# Fitting a minibinder to a sedge UBC domain

The surface we will look at is a patch of largely hydrophobic strands, bordered by helices, charged loops and the chain's C-terminal tail. It belongs to a UBC core domain-containing protein from Cyperoideae, and a 94-residue minibinder covered it with its first two helices.

Target sequence: MSAYARRRLKQDFLELEKNPSSRIFGVLRNNDLMIWDVIICGPKDTPWEEGIFQLSLEFSEDYPHAPPIAKFISRMFHPNVFEDGTVCLDILLYNNCWTPAWSSYSLLIAIQSILCDPFIHSAANFEAAKLFDTDRRAYNRRVFEIVELSWNSEDLPFN

Starting binder: SNTDGLNLYKYPLKFLAFMMEVGAPPRNLVKILDKFVEAVVEIAESDDPKVLEIVQKKLEDVFKELIDDEDIRDKVRDKGFELLEELYEEKLAL

Co-folded model of the target and the binder:
Amino acid sequence: MSAYARRRLKQDFLELEKNPSSRIFGVLRNNDLMIWDVIICGPKDTPWEEGIFQLSLEFSEDYPHAPPIAKFISRMFHPNVFEDGTVCLDILLYNNCWTPAWSSYSLLIAIQSILCDPFIHSAANFEAAKLFDTDRRAYNRRVFEIVELSWNSEDLPFN
Amino acid sequence: SNTDGLNLYKYPLKFLAFMMEVGAPPRNLVKILDKFVEAVVEIAESDDPKVLEIVQKKLEDVFKELIDDEDIRDKVRDKGFELLEELYEEKLAL
Repeated sequence: MSAYARRRLKQDFLELEKNPSSRIFGVLRNNDLMIWDVIICGPKDTPWEEGIFQLSLEFSEDYPHAPPIAKFISRMFHPNVFEDGTVCLDILLYNNCWTPAWSSYSLLIAIQSILCDPFIHSAANFEAAKLFDTDRRAYNRRVFEIVELSWNSEDLPFN
Repeated sequence: SNTDGLNLYKYPLKFLAFMMEVGAPPRNLVKILDKFVEAVVEIAESDDPKVLEIVQKKLEDVFKELIDDEDIRDKVRDKGFELLEELYEEKLAL
């Protein structure tokens, strides 16, 4: 395991710990800096606001020069989230926008923000992108169902 | 935790876990958690010697508004106050 990756992940996790007002909470899975279990609360004043969404970050030894893999464990219905939960952001999947200047905290803030502000041109879920674009009321009903499902998780990372 | 600063992160996470365990109303979990985080931050940042009493009183009003079941409300209040008292004691020890 790279000492440089480990040092940077410690710094990034500390940044998360110092910002509880972000409404993003994470723990190390099995005390492993390379795998974070994260809870993201939905953005206020949006259909997502009551949601408690679980997501994992999986890092490589090339961190911070390579981004983590971000995957929702909670069931999602969102234009930028693949059916298997993998987050489809341009900095993670589709171009070379990732730089070591990103922190994992700033990445998590970006993921939280896109819940209510999707990028429909880079859709991972075409049904969700279509509803968002053409029938926002139907989209929001699907989001509310997803929010309710988020409340039933018994696998939340507590401790 | 360490003596150079407060570990503010653990208190909201423990509180959320407890609220889910005792069956606090799921629709209101995030709203209650938001107010609890505000209390945590206020304790960490304020020099007011009455800060603990002030935030606990504010939270009690939140719990009365957002938790109808008296038994669940009492459990949530007791746990939330316990966690804030621990935080306050850690702050005073610095």

Every structure here was modelled, and every verdict on binding is a prediction, not a measurement.

At the outset, binder helix 1 ran from target Glu17 and Phe25 to the tail at Phe158, while helix 2 stretched from target Trp151 across Ile52 to Pro20. Each mutant was made from the best binder so far, which I will call the working design.

## The charged rim and the strands

We began with Met20Ile, Arg27Ser and Asp34Tyr, and this mutant's predicted grip was far looser than before. Binder Met20 had rested on target Leu156, Arg27 had paired with target Glu50, and Asp34 with target Arg23 and Lys44. The mutant could not be placed reliably, so the loss of those salt bridges is only a plausible cause.

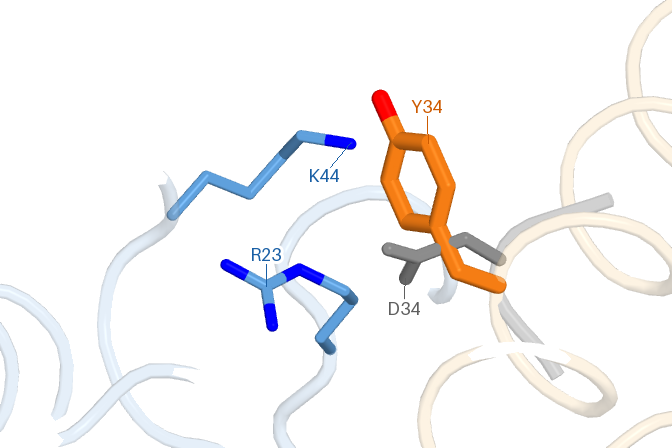
Asp34Tyr, with the old side chain in gray, the new in orange, and target Arg23 and Lys44 in blue. Dashes in these pictures mark polar contacts in a single prediction; only those that persist from model to model count as bonds in the text.

For predicted binding, Leu16Phe with Arg27Lys was very harmful. The phenylalanine kept target Ile52 and reached Ile39 and Leu156, while the lysine stayed on target Trp151 but lost the salt bridge to Glu50. Either crowding by the ring or the missing charge pair may have outweighed the extra packing.

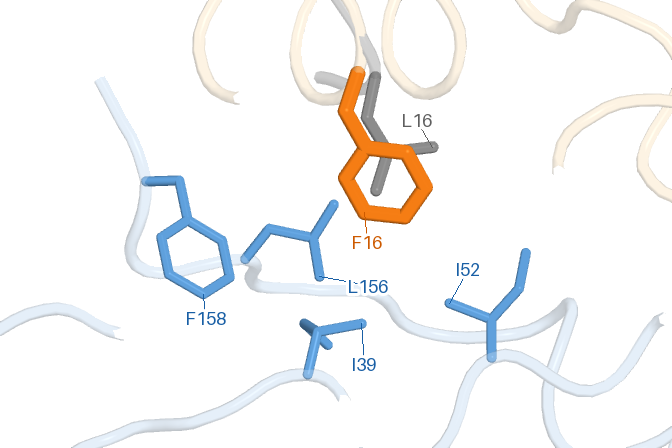
Leu16Phe among target Ile39, Ile52, Leu156 and Phe158.

## The tail and the neighbouring strands

Under Lys14Glu and Ala17Ile, computed binding improved, and this became the working design. Binder position 14 had no lasting contact in either form. Isoleucine offered target Phe158 more hydrocarbon than alanine had, while binder Leu13 gained that same ring and binder Leu16 reached target Ile39. Better packing is a reasonable reading, though neither mutation was tested alone.

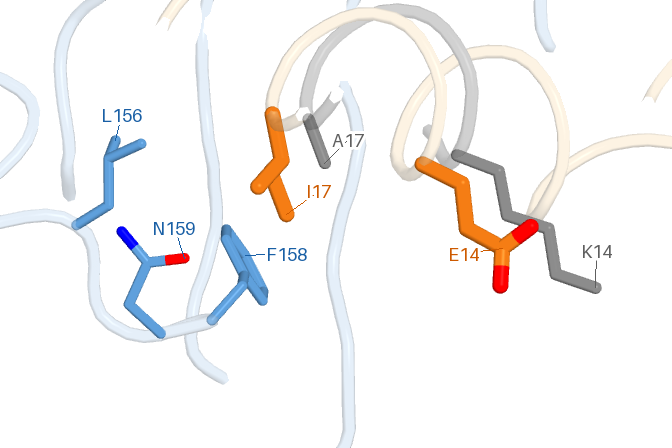
Ala17Ile and Lys14Glu, with target Leu156, Phe158 and Asn159.

Met20Arg gave a binder expected to hold far more loosely than the working design. Methionine had nestled against target Trp151, Ser153 and Leu156. Arginine kept Leu156 and hydrogen-bonded to the Trp151 backbone, but the binder shifted, losing packing on target Ile39 and Arg23. I infer that this niche suited a flexible, nonpolar chain better than a long, charged one.

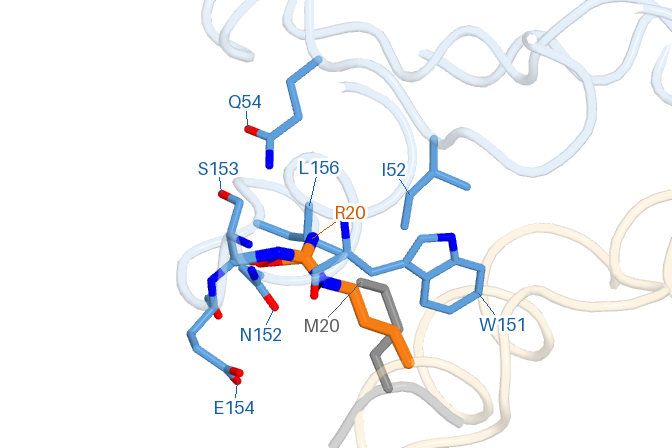
Met20Arg beside target Ile52, Trp151, Ser153 and Leu156.

When Ser1Thr and Leu33Phe were introduced, the modelled complex was much weaker. Binder position 1 lost its faint touch on target Leu14 and Glu17. The new phenylalanine kept target Phe25 and added Cys41, but binder Val30 came off that cysteine and binder Leu16 off target Ile39. The ring may have taken room its neighbours needed.

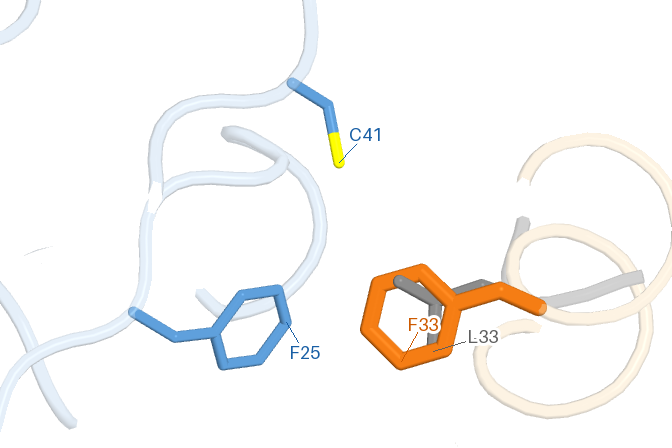
Leu33Phe with target Phe25 and Cys41.

The Glu21Lys mutant's predicted grip was about as tight as before, and it was not kept. Both side chains only grazed target Asn159, which probably explains why reversing the charge mattered so little.

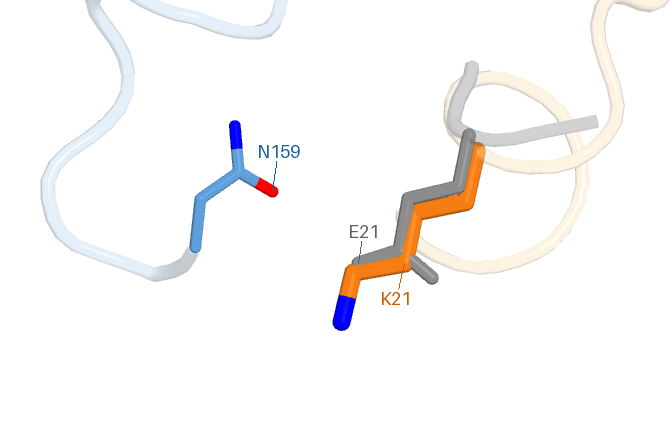
Glu21Lys near target Asn159.

For computed binding, the combination of Asp4Asn, Ile17Gln and Leu29Ile was inconsequential, and the working design stood. Binder position 4 still had no stable partner, 17 stayed on target Phe158, and 29 on target Ile52, where binder Met20 took over from binder Leu16. Glutamine's methylene groups can also lie against a ring, so position 17 may not have needed a wholly nonpolar residue.

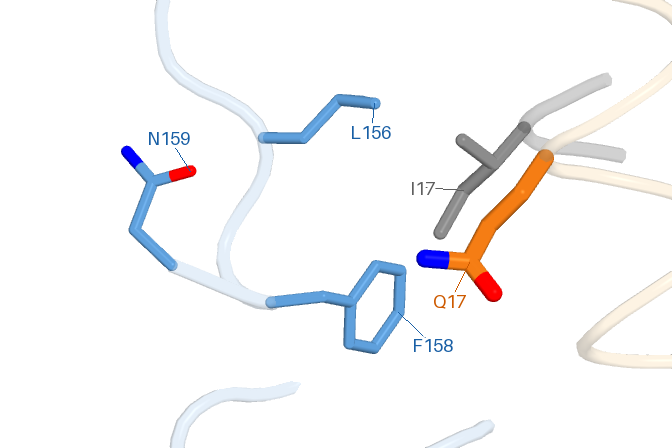
Ile17Gln with target Leu156, Phe158 and Asn159.

Predicted binding under Ile17Val and Val30Tyr was severely impaired. The shorter residue at 17 met target Leu156 instead of Phe158. Binder Val30 had sat on target Cys41, Glu50 and Ile52; tyrosine kept only Glu50 of these and hydrogen-bonded to Glu49. That bond, and a new contact from binder Tyr9 to target Pro20, apparently could not repay the lost hydrophobic packing.

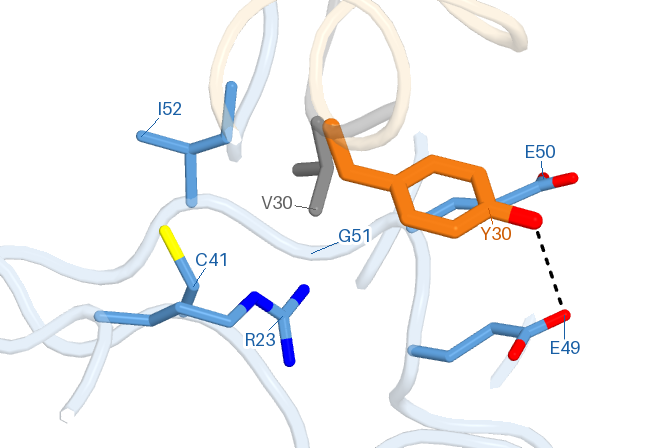
Val30Tyr among target Cys41, Glu49, Glu50 and Ile52.

## Around target Pro20 and along the margins

Tyr9Thr gave a binder expected to hold more tightly, and it became the working design. Tyrosine had covered target Leu16, Glu17, Phe25 and Gly26, with a hydrogen bond to the Gly26 backbone. Threonine touched target Glu17, Pro20 and Phe25, and some packing on target Ile39 and Cys41 was lost elsewhere. But notice the adjoining binder loop: Asn7 settled on target Glu17, and Leu8 made a backbone-to-backbone hydrogen bond with that residue and leaned on Pro20. Removing the ring seems to have let the loop approach.

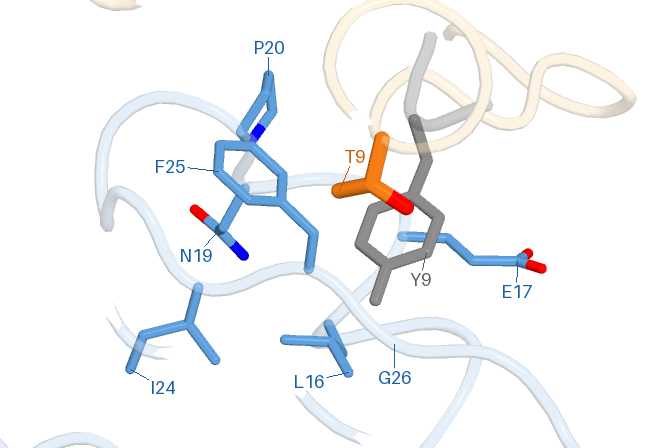
Tyr9Thr with target Leu16, Glu17, Pro20, Phe25 and Gly26.

When Glu21Lys was introduced on this background, the modelled complex was essentially no different, and the mutation was left out. The glancing contact with target Asn159 disappeared, suggesting that it had contributed little.

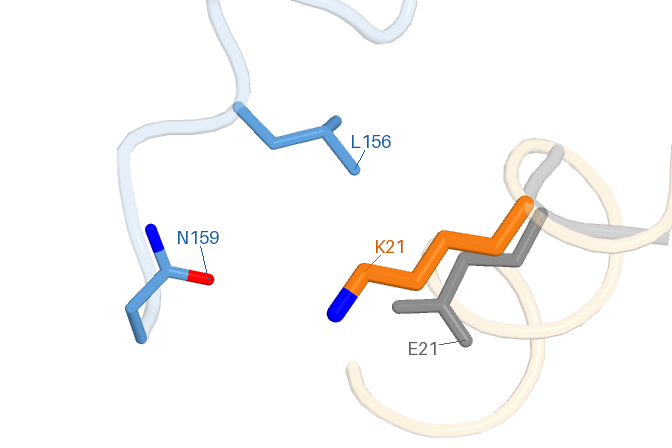
Glu21Lys near target Leu156 and Asn159.

With Pro26Gln and Leu33Ile, the predicted grip was far looser. Binder Pro26 had lain against target Trp151, and Leu33 against target Phe25. Proline stacks well on aromatic rings, and leucine suits a helix better than isoleucine does, but no trustworthy arrangement of the complex emerged to show whether either point mattered.

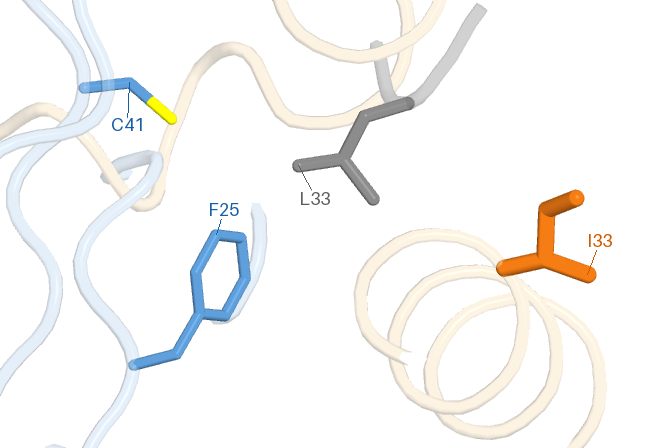
Leu33Ile, with the mutant laid onto the earlier design's pose, beside target Phe25 and Cys41.

For modelled binding, Val37Thr with Glu85Lys made little difference, and neither was retained. Threonine, close to valine in shape, kept target Pro20 while letting go of Phe25. Binder position 85, on helix 4, had no persistent partner on the target either way.

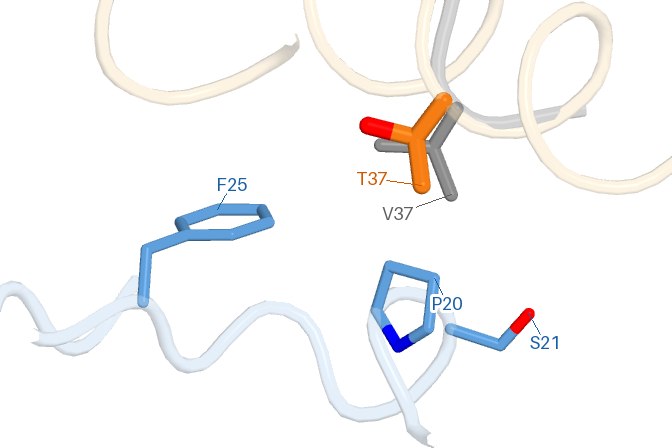
Val37Thr with target Pro20, Ser21 and Phe25.

Computed binding under Ser1Asn and Lys64Glu was preserved, leaving the working design in place. Neither the binder's first residue nor position 64 on helix 3 engaged the target steadily, before or after. A salt bridge appeared between binder Lys31 and target Glu50, without evident benefit.

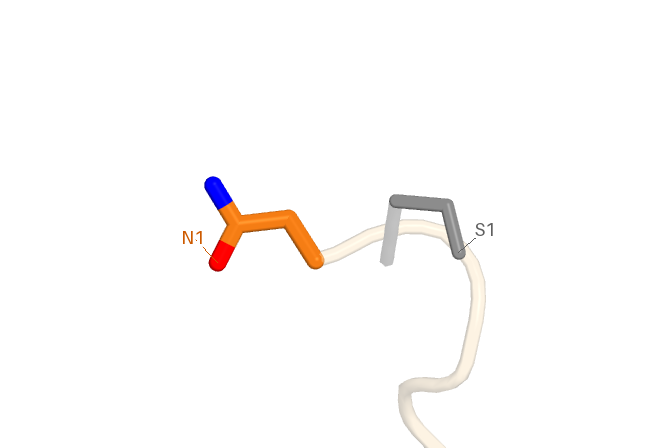
Ser1Asn, with no target residue near enough to draw.

Asn7Arg with Asp34Tyr gave a binder expected to hold more loosely. Arginine still lay against target Glu17 but lacked asparagine's hydrogen bond to it. Tyrosine stayed on target Arg23, trading the salt bridge for a hydrogen bond to the target's Gly42 backbone, and binder Val30 regained target Cys41. The original polar pairings were perhaps worth more than their replacements.

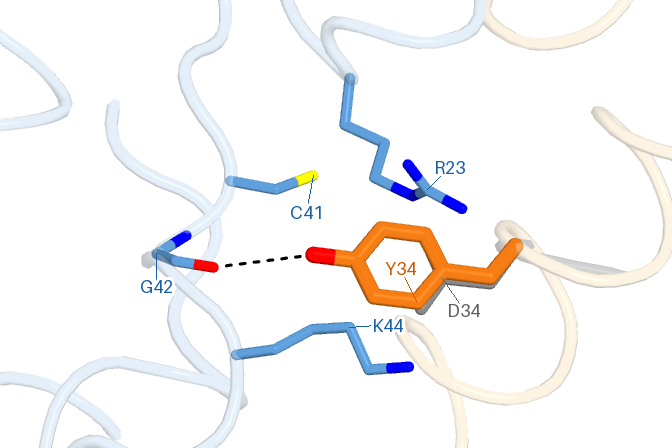
Asp34Tyr among target Arg23, Cys41, Gly42 and Lys44.

When Val37Thr was introduced alone, the predicted complex was about as tight, and the working design kept its valine. Again target Pro20 stayed in contact and Phe25 did not, so this position's reach to the ring looked dispensable.

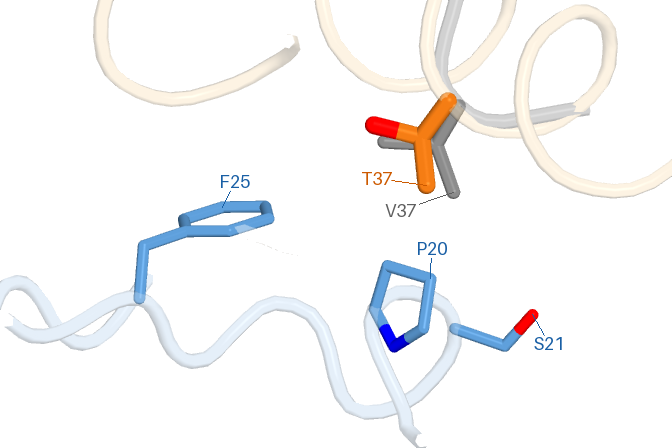
Val37Thr beside target Pro20, Ser21 and Phe25.

## Helix 1 across the strands

With Thr9Ile, Leu16Ile and Glu21Lys, the predicted grip was tighter than before, and all three were kept. Binder Ile9 held threonine's partners and recovered target Leu16 and Gly26. Binder Ile16 remained on target Ile52, and Lys21 only brushed target Ser153 and Asn159. Elsewhere, binder Leu13 gained target Val27 and Ile39, and binder Arg27 paired with target Glu148. Isoleucine at 9 may have offered tyrosine's coverage without its bulk, though the credit belongs to the set.

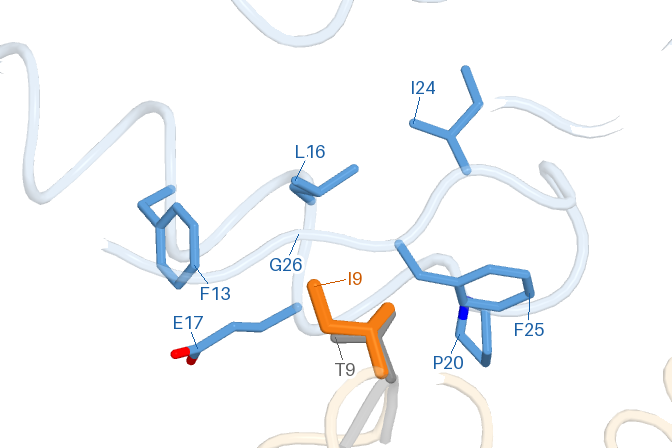
Thr9Ile among target Leu16, Glu17, Pro20, Phe25 and Gly26.

## The whole interface

That mutant was the best overall, predicted to bind far better than the start. Its net changes were Tyr9Ile, Lys14Glu, Leu16Ile, Ala17Ile and Glu21Lys.

Final binder: SNTDGLNLIKYPLEFIIFMMKVGAPPRNLVKILDKFVEAVVEIAESDDPKVLEIVQKKLEDVFKELIDDEDIRDKVRDKGFELLEELYEEKLAL

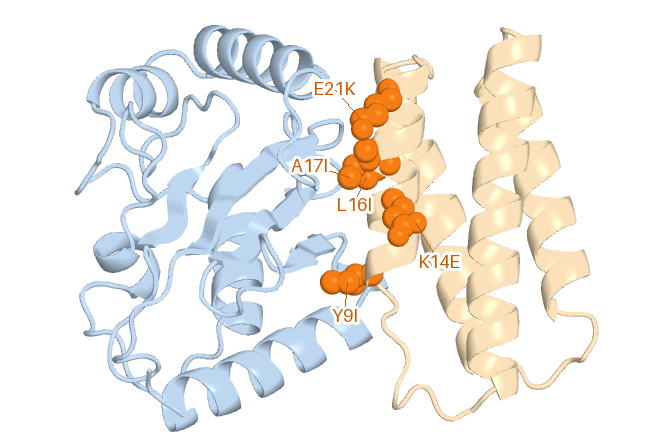
The final complex, with the target pale blue, the binder pale orange, and side chains that differ from the start as orange spheres.

So what did this target want? The predictions favored a binder face of moderately sized aliphatic residues: Ile9, Leu13 and Leu33 around target Phe25, and Ile16, Leu29 and Val30 around target Ile52. Toward the tail, they favored binder Met20 and Pro26 on target Trp151, and a side chain at 17 long enough to pack well on target Phe158. At the rim, they favored keeping binder Arg27 and Asp34 opposite complementary charges, and the binder's Asn7 and Leu8 backbone hydrogen-bonded to target Glu17.

Binder position 21 tolerated either charge, and 37 accepted threonine. The predictions argued against arginine at 20 and tyrosine at 9 and, less certainly because other mutations came along, against aromatic rings at 16, 30, 33 and 34.